Target: DUF4286 family protein, from Actinomycetota (possibly one domain of a longer chain): MPQAVYVVLTSPASPEREDEYNAWYDDVHLPEVTAVPGVTSARRYRMSEAQGRRFAELPGNHRYVALYHLDADDLAGVLDEIAARVADGRIVMSDALGADPAPVAVVFEAF

Starting design, an antibody Fv with a heavy chain (HC) and a light chain (LC), each numbered sequentially from its first residue: VH: EVQLQQSGPGLVKPSQTLSLTCAISGDSLKSSLVFWNWIRQSPSRGLEWLGRTYLTFGDSNDYAVSVKSRITINPDTSKNQFSLQLNSVTPEDTAVYYCARQRVLLDFWFASLVFDVWGQGTMVTVSS VL: QAVVTQPASVSGSPGQSITISCTGTSSDIRGWKFVSWYQQHPGKAPKLIIYEASKRPSGISYRFSGSKSGNTASLTISGLQAEDEANYYCSSGPNGNSFGGGTKVTVL

Predicted starting complex, target first:
């Protein structure tokens, strides 16, 4: 079955809402996305101070990333199901999630 | 061109079951990123969402709390149709009933839902 | 029941601009929750005219515009015409299943 990683870069809506954003992401959002059939695991990371100035800035200068591992015959179908559940509220969204800069998302397939 | 064609009786007696069907042309009941809905409209309540079905990945029905105990929405993929059953009706269920396609619109990575195609409407009167 | 509130009616003369408000609670139309607007002529099904607060579907006149600020979304009809006489409904954001009570637009 095709394997992939779904990479999502995000930021809190404001510095004062960062704890709310992380709590929602870790306690509500991450588990709900991971419950979608074909999503096998997920983990969040924050930008490490260890990298210093070695690398160019990410799109939107986001400091948080979620990595979702996907394993499914129909990877596009998994992504569509995530979108459908976001749209109908089965995957809860929060106002603590920043819209500007906009989140960045991409899928890479294992080869 | 996507079209939704409704059928079903316009008069139902109290305590009986209201039954309507929505036939889809120009699209598939199994299309991804769409939901298939029933909505009703009356002068006293305006537009009232009743429920929806979504047939891909992990099939799902979602019903409005106000009717959840009485409603069933049944997809029929072989006929490319979906139906509404509302049990134990009263005169308060008198309304124009619409089926509607609700599309998932991807704006950025965030998704939203819009009712972009509607059936013609069926006036259903609940009366003795 | 509607979780968003609209005025019952708005009127204007041909050529004028009118604005219809849709005001929600803190959870319905703020942040990522986008508002849609529907136009309904008598005896007809509703028709989508604005989505995601401000975007027009193909075929919808530029005279219709939408905006959102705080807990309020607005639909503006510029260059008011007789054919704009209809009921207008807002619906709450990405979940999409809560409608306002509707606003009757009358062209004088």
């Amino acid at each position: 079955m095709p394997q992939a990683v779904y990479v999502v870069l995000t930021s809190p809506a404001s510095p004062e809402r960062e704890d709310e954003y992380n709590a929602w992401y870790d306690d509500v959002h991450l588990p709900e996305v991971t419950a979608v059939p074909g999503v096998t695991s997920a983990r969040r990371y924050r930008m490490s101070e260890a990298q210093g100035r070695r690398f160019a800035e990410l799109p939107g200068n986001h400091r948080y990333v979620a990595l979702y591992h996907l394993d499914a015959d129909d990877l596009a179908g998994v992504l569509d199901e995530i979108a459908a559940r976001v749209a109908d509220g089965r995957i809860v969204m929060s106002d603590a999630l920043g819209a500007d800069p906009a989140p960045v998302a991409v899928v890479f397939e294992a080869f | 061109e996507v079209q939704l064609q409704q059928s079903g009786p316009g008069l139902v007696k109290p305590s009986q079951t209201l039954s309507l069907t929505c036939a889809i042309s120009g699209d598939s009941l199994k299309s991804s990123l769409v939901f298939w809905n029933w909505i009703r409209q009356s002068p006293s309540r305006g537009l009232e969402w009743l429920g929806r079905t979504y047939l891909t990945f992990g099939d799902s029905n979602d019903y409005a709390v106000s009717v959840k105990s009485r409603i069933t929405i049944n997809p029929d993929t072989s006929k490319n149709q979906f139906s509404l059953q509302l049990n134990s009706v009263t005169p308060e269920d008198t309304a124009v009933y619409y089926c509607a396609r609700q599309r998932v619109l991807l704006d950025f990575w965030f998704a939203s839902l819009v009712f972009d195609v509607w059936g013609q409407g069926t006036m259903v009167t609940v009366s003795s | 029941q509607a979780v968003v509130t609209q005025p019952a009616s708005v009127s204007g003369s041909p050529g004028q601009s009118i604005t219809i408000s849709c005001t929600g609670t803190s959870s319905d139309i703020r942040g990522w929750k986008f508002v849609s607007w529907y136009q309904q002529h008598p005896g007809k099904a509703p028709k989508l005219i604005i989505y995601e607060a401000s975007k027009r579907p193909s075929g919808i006149s530029y005279r219709f515009s939408g905006s959102k600020s705080g807990n309020t979304a607005s639909l503006t009809i510029s260059g008011l015409q007789a054919e704009d006489e209809a009921n207008y409904y807002c619906s709450s954001g990405p979940n999409g299943n809560s409608f306002g009570g509707g606003t009757k637009v009358t062209v004088l």

Every structure and every effect described here is computed; no binding measurement informs any of it.

## Variant 1: LC residue 32

Note: tyrosine in place of LC Trp32 is expected to leave the complex with the target unchanged. The starting design remains the best design so far. Trp32 lies in CDR-L1 and only grazes target Ser94 and Asp95; Tyr32 makes no lasting contact. Nearby, LC Arg30 gains a salt bridge with target Asp95, while HC Phe108 loses its packing against target Ala102. A side chain that contributes so little contact is probably cheap to replace.

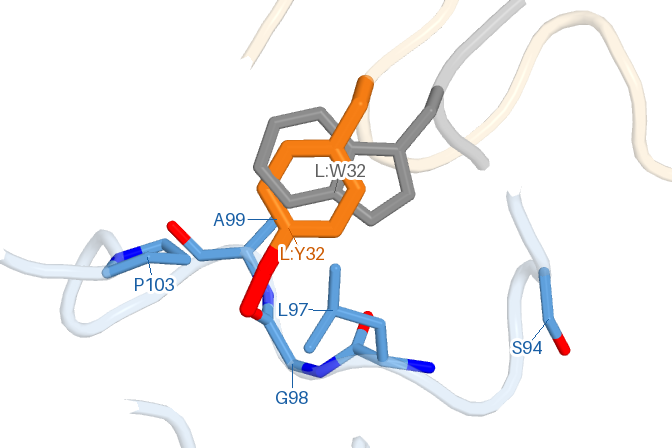
Tyrosine in place of LC Trp32, with target Ser94, Leu97, Gly98, Ala99 and Pro103 drawn; the old side chain is gray, the new one orange and the target residues blue. Each close-up shows one of several predicted models, with close polar atoms joined by dashes; the text goes by what most predictions agree on, which may be fewer bonds.

## Variant 2: HC residue 109

Once the variant with tyrosine in place of HC Trp109 is considered, predicted binding to the target increases relative to the best design so far, and the substitution is carried forward. In CDR-H3, Trp109 packs against target Met93, Leu97 and Pro103. Tyr109 keeps Met93 and Pro103, adds target Tyr6, Val8 and His29, and hydrogen-bonds to His29. HC Phe110 also gains contact with target Ala99 and Pro103, and HC Ala111 with target Val86. Tyrosine probably suits this patch because it is both aromatic and polar, as its surroundings are.

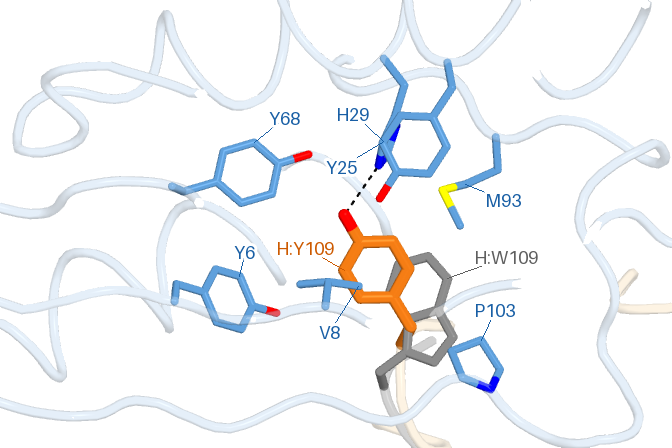
Tyrosine in place of HC Trp109, with target Tyr6, Val8, Tyr25, His29, Tyr68, Met93 and Pro103 drawn.

## Variant 3: HC residues 52, 54 and 104, LC residue 94

For predicted binding to the target, the combination of tyrosine in place of HC Arg52, serine in place of HC Tyr54, isoleucine in place of HC Val104 and glycine in place of LC Pro94 is severely harmful. None is kept. Beforehand, Tyr54 in CDR-H2 packs on target Ala84, and Val104 in CDR-H3 on target Ala83 and Ala87. Arg52 (CDR-H2) and LC Pro94 (CDR-L3) make only slight contact, with target Asp88 and Ala87 respectively. The variant has no reliable modelled placement, so its new contacts are unknown. Serine's loss of aromatic surface may contribute, but the four effects cannot be separated.

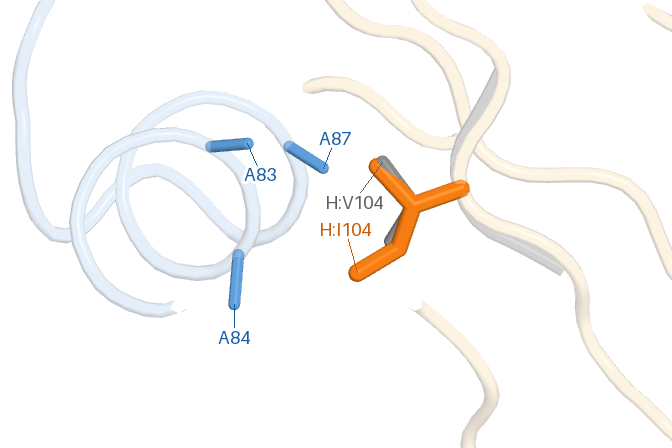
Isoleucine in place of HC Val104, with target Ala83, Ala84 and Ala87 drawn.

## Variant 4: HC residues 33, 35 and 113

Predicted affinity annotation (valine in place of HC Leu33, leucine in place of HC Phe35, glutamine in place of HC Leu113): a large decline from the best design so far, which stands. Leu33 and Phe35 belong to CDR-H1, where Leu33 packs on target Asp80 and Phe35 on target Ala84 and Asp88. Leu113, in CDR-H3, packs on target Ala87 and Asp88. The model cannot place the variant with confidence. All three substitutions reduce hydrophobic or aromatic surface, a plausible shared cause, though no single one can be blamed.

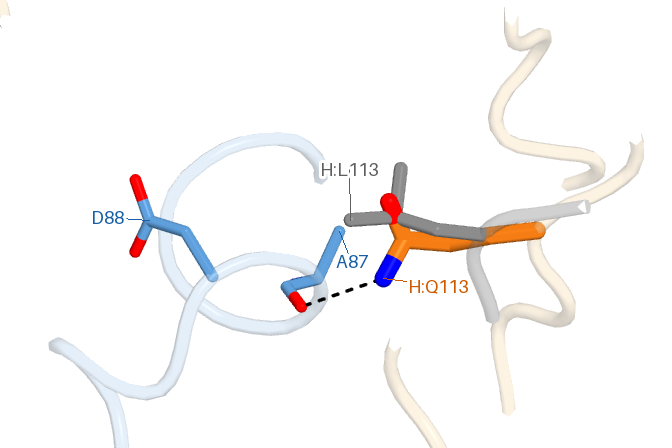
Glutamine in place of HC Leu113, with target Ala87 and Asp88 drawn.

## Variant 5: HC residue 54

Note: aspartate in place of HC Tyr54 is expected to weaken the complex with the target greatly. Tyr54 stays. In the best design so far it packs on target Ala84, and in the starting design it also hydrogen-bonds to target Glu81. No dependable pose emerges for Asp54. Since this is the only substitution, the predicted loss belongs to position 54: aspartate gives up the aromatic ring and probably sets a negative charge near the acidic Glu81.

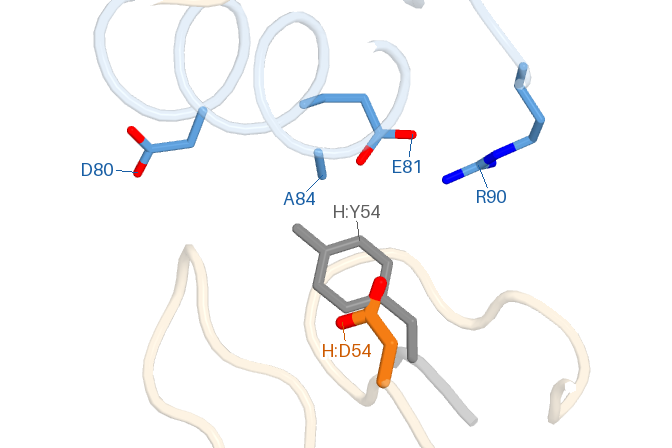
Aspartate in place of HC Tyr54, with target Asp80, Glu81, Ala84 and Arg90 drawn.

## Variant 6: HC residues 33, 52 and 54, LC residue 32

Once the variant with methionine in place of HC Leu33, serine in place of HC Arg52, isoleucine in place of HC Tyr54 and tyrosine in place of LC Trp32 is considered, predicted binding to the target decreases sharply relative to the best design so far. All four are dropped. Leu33 packs on target Asp80, Tyr54 on target Ala84, and Arg52 lightly meets target Asp88. LC Trp32 is now more engaged than in the starting design: it packs on target Met93 and Ser94 and hydrogen-bonds to Asp95 and to the backbone of Ser94. The variant's own contacts cannot be modelled reliably. The LC substitution alone was neutral in the starting design, but that does not clear it here, and the cause stays unresolved.

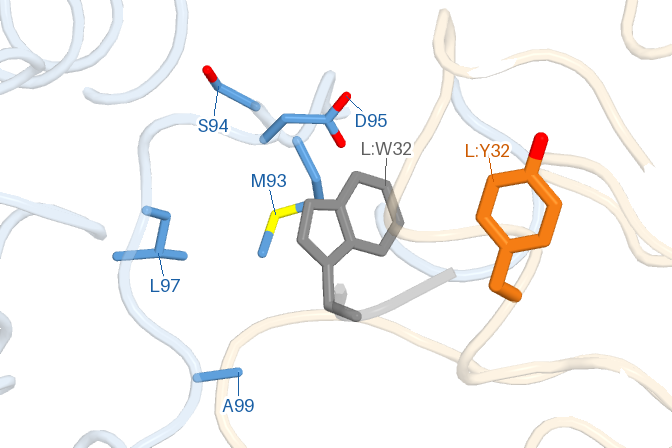
Tyrosine in place of LC Trp32, laid onto the earlier design's pose, with target Met93, Ser94, Asp95, Leu97 and Ala99 drawn.

## Variant 7: HC residue 54

For predicted binding to the target, lysine in place of HC Tyr54 is inconsequential, and tyrosine is retained. Tyr54 packs on target Ala84; Lys54 does too, and adds a salt bridge with target Glu81. HC Val104 gains packing on target Ala84, while LC Trp32 loses its packing on target Met93. The attraction between lysine and Glu81 probably compensates for the missing aromatic ring, whereas aspartate at this position offers no such attraction.

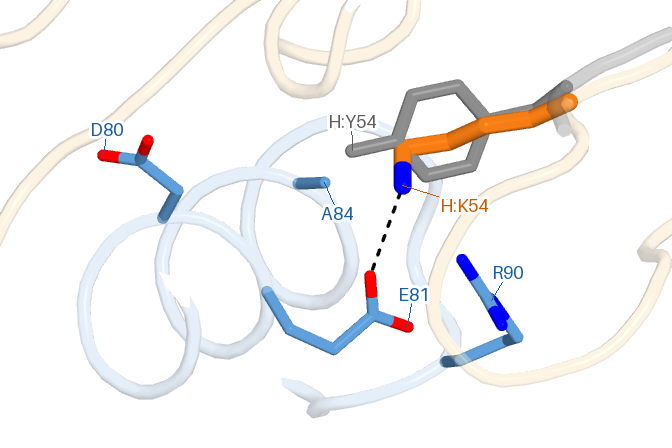
Lysine in place of HC Tyr54, with target Asp80, Glu81, Ala84 and Arg90 drawn.

## Variant 8: HC residue 56

Predicted affinity annotation (arginine in place of HC Thr56): no departure from the best design so far, which keeps its threonine. Thr56, in CDR-H2, hydrogen-bonds to target Glu81. Arg56 loses that bond and makes only loose contact with target Asp74 and Glu81. Its positive charge near two acidic residues may offset the lost hydrogen bond.

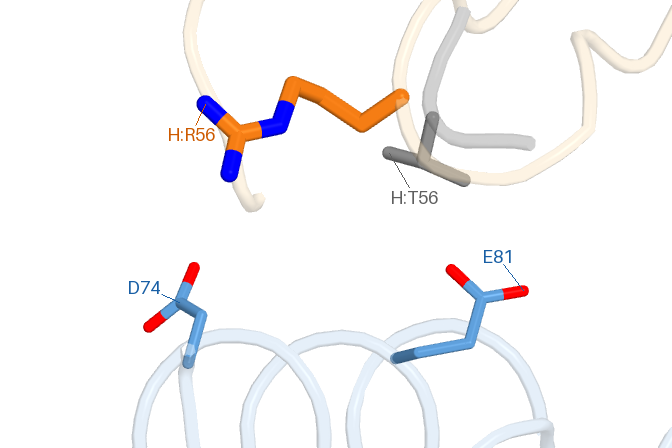
Arginine in place of HC Thr56, with target Asp74 and Glu81 drawn.

## Variant 9: HC residue 60

Note: tyrosine in place of HC Ser60 is expected to strengthen the complex with the target, and it is carried forward. Ser60, in CDR-H2, has only marginal contact with target Arg90; Tyr60 packs firmly on it. HC Val104 loses its packing on target Ala83. The larger aromatic side chain probably gives Arg90 a surface that serine is too small to provide.

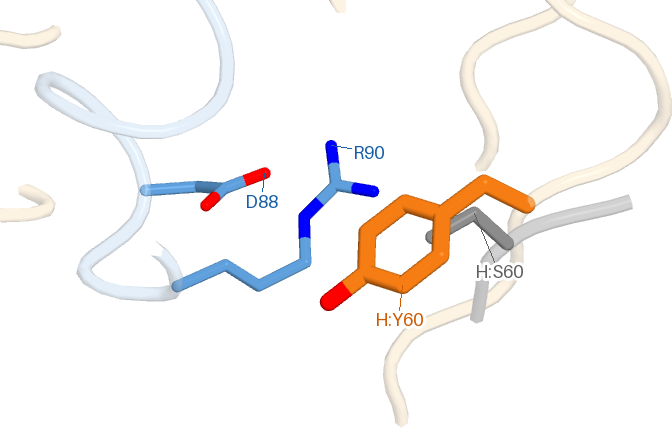
Tyrosine in place of HC Ser60, with target Asp88 and Arg90 drawn.

## Variant 10: HC residue 33

Once the variant with lysine in place of HC Leu33 is considered, predicted binding to the target decreases relative to the best design so far, so leucine stays. Leu33 packs on target Asp80. Lys33 does the same and adds a salt bridge with Asp80. HC Arg52 and HC Tyr60 gain packing on target Asp88, and HC Val104 on target Ala83. These contacts do not explain the decline; on paper, they look richer.

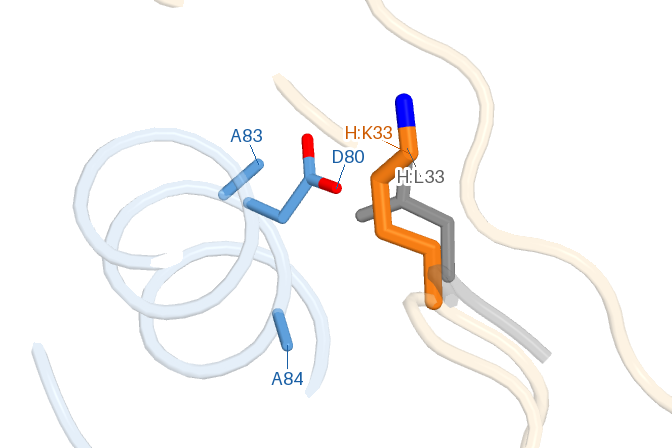
Lysine in place of HC Leu33, with target Asp80, Ala83 and Ala84 drawn.

## Variant 11: HC residues 35, 56 and 110, LC residue 31

For predicted binding to the target, tyrosine in place of HC Phe35, serine in place of HC Thr56, tryptophan in place of HC Phe110 and asparagine in place of LC Gly31 are beneficial together, and all four are carried forward. Phe35 packs on target Ala84 and Asp88; Tyr35 keeps Asp88, hydrogen-bonds to it, and also hydrogen-bonds to the backbone of Ala84. In CDR-H3, Phe110 packs on target Met93, Leu97, Ala99 and Pro103, and Trp110 adds Gly98. HC residue 56 and LC residue 31 (CDR-L1) have no stable target contact before or after. HC Tyr60 gains packing on target Asp88, while HC Tyr109 loses target Tyr6. Added polarity at 35 and aromatic size at 110 are plausible contributors, but neither is isolated.

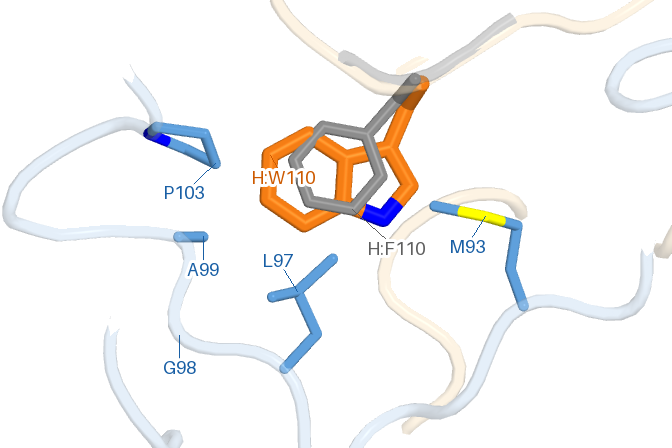
Tryptophan in place of HC Phe110, with target Met93, Leu97, Gly98, Ala99 and Pro103 drawn.

## Variant 12: HC residues 105 and 108, LC residue 32

Predicted affinity annotation (valine in place of HC Leu105, glycine in place of HC Phe108, methionine in place of LC Trp32): improvement over the best design so far. All three are carried forward. Of these residues, only Phe108, in CDR-H3, has a lasting target contact beforehand, packing on Ala102; Gly108 has none. LC Arg30 gains packing on target Asp95 but loses a hydrogen bond to the backbone of target Val86. HC Trp110 loses target Gly98, and LC Ser27 its hydrogen bond to target Asp95. More contact is lost than gained, so the contacts do not account for the predicted gain.

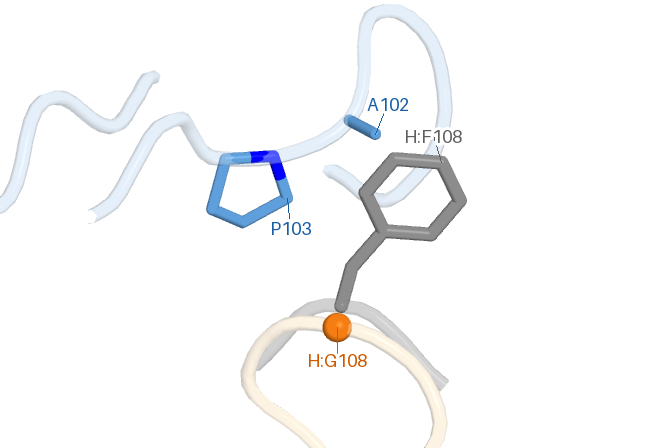
Glycine in place of HC Phe108, with target Ala102 and Pro103 drawn.

## Variant 13: HC residue 57

Note: methionine in place of HC Phe57 is expected to leave the complex with the target unchanged, and phenylalanine stays. Phe57, in CDR-H2, packs on target Pro37, Gly77, Val78 and Glu81; Met57 keeps only Pro37 and Glu81. Methionine is also large and hydrophobic, which probably limits the cost of the lost contacts.

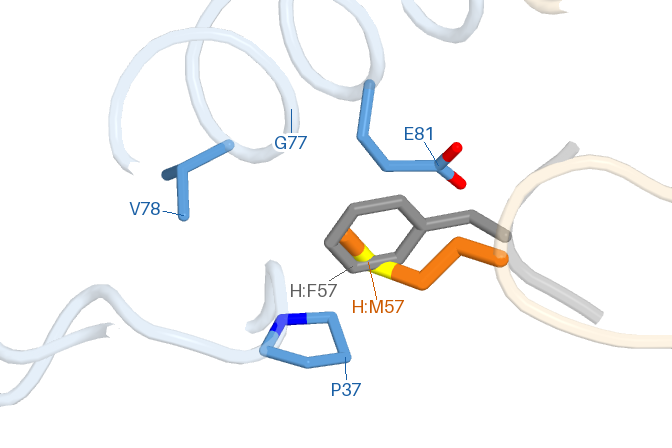
Methionine in place of HC Phe57, with target Pro37, Gly77, Val78 and Glu81 drawn.

## Variant 14: LC residue 95

Once the variant with glycine in place of LC Asn95 is considered, predicted binding to the target stays level with the best design so far, and asparagine is kept. Asn95, in CDR-L3, scarcely meets target Ala87. Gly95 forms a hydrogen bond with Ala87, backbone to backbone. The asparagine side chain probably contributes little here.

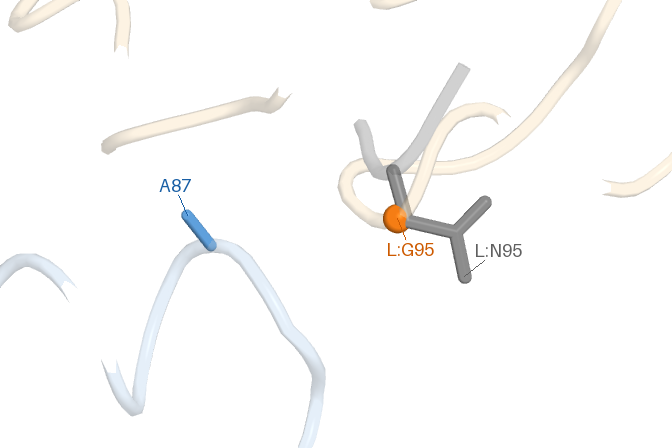
Glycine in place of LC Asn95, with target Ala87 drawn.

## Variant 15: HC residues 35, 54, 57 and 60

For predicted binding to the target, phenylalanine in place of HC Tyr35, histidine in place of HC Tyr54, glutamine in place of HC Phe57 and tryptophan in place of HC Tyr60 are inconsequential as a set, and none is adopted. Phe35 loses both hydrogen bonds but packs on target Ala84 and Asp88. His54 only skims target Glu81, Ala84 and Arg90, where Tyr54 packs on Ala84. Gln57 keeps Glu81 but loses Pro37, Gly77 and Val78. Trp60 packs on Arg90, as Tyr60 does. Elsewhere, HC Ser32 gains packing on target Asp80, HC Ser56 a hydrogen bond to target Glu81, and HC Val104 exchanges Ala87 for Ala83. Gains and losses may cancel, but individual effects remain hidden.

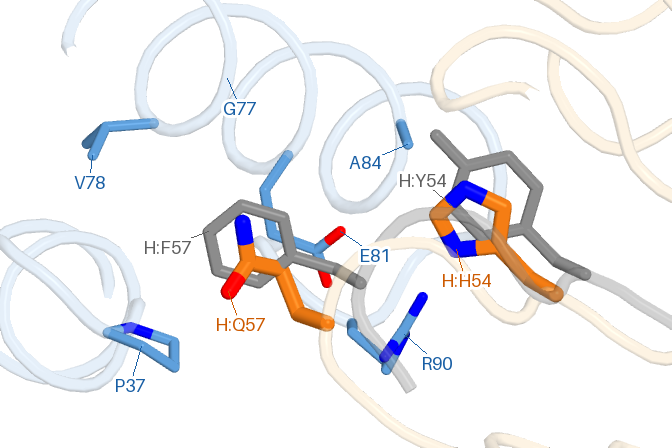
Glutamine in place of HC Phe57 and histidine in place of HC Tyr54, with target Pro37, Gly77, Val78, Glu81, Ala84 and Arg90 drawn.

## The overall best design

The best design overall is variant 12, which also carries the substitutions kept from variants 2, 9 and 11. It is predicted to bind far better than the starting design.

Final design: VH: EVQLQQSGPGLVKPSQTLSLTCAISGDSLKSSLVYWNWIRQSPSRGLEWLGRTYLSFGDYNDYAVSVKSRITINPDTSKNQFSLQLNSVTPEDTAVYYCARQRVVLDGYWASLVFDVWGQGTMVTVSS VL: QAVVTQPASVSGSPGQSITISCTGTSSDIRNMKFVSWYQQHPGKAPKLIIYEASKRPSGISYRFSGSKSGNTASLTISGLQAEDEANYYCSSGPNGNSFGGGTKVTVL

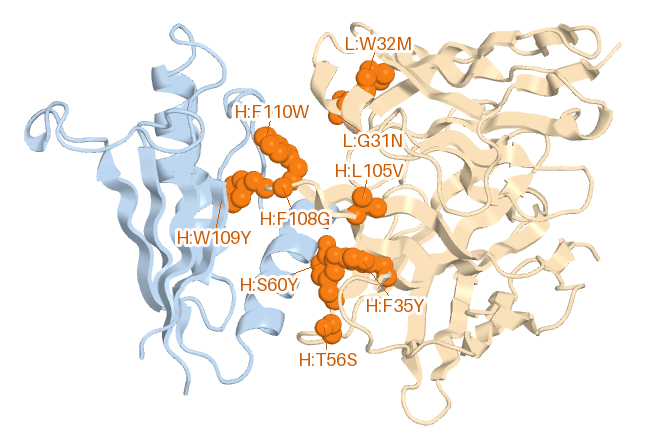
The whole final complex, with the target pale blue, the binder pale orange and the side chains that differ from the start shown as orange spheres.

## What this target wants from a binder

The predictions favor a heavy chain that offers aromatic and hydrophobic side chains, with polar groups where the target can meet them. In CDR-H3, tyrosine at 109 is the clearest case, preferred over tryptophan beside target His29, Met93 and Pro103. A large aromatic at 110 suits target Met93, Leu97, Ala99 and Pro103; tryptophan there arrived in a favorable group, so its own share is uncertain. Val104, Ala111 and Leu113 cover the target helix around Ala87, and polar glutamine at 113 appears only in a failed combination.

In CDR-H2, tyrosine at 60 is favored against target Arg90. Position 54 accepts tyrosine or lysine near target Ala84 and Glu81, but aspartate is to be avoided. Position 57 accepts phenylalanine or methionine. In CDR-H1, leucine at 33 is preferred over lysine, even though lysine can pair with target Asp80: a salt bridge in the model does not guarantee a predicted gain. Tyrosine at 35 hydrogen-bonds well and came with an improvement, but its separate value is unproven.

The light chain plays a smaller part, mainly through Arg30 and its salt bridge with target Asp95. Glycine at LC 95 is tolerated, and LC 32 shows no consistent demand. Negative charge facing the target's acidic helix, and wholesale trimming of the heavy chain's hydrophobic contacts, are the risks the predictions advise against.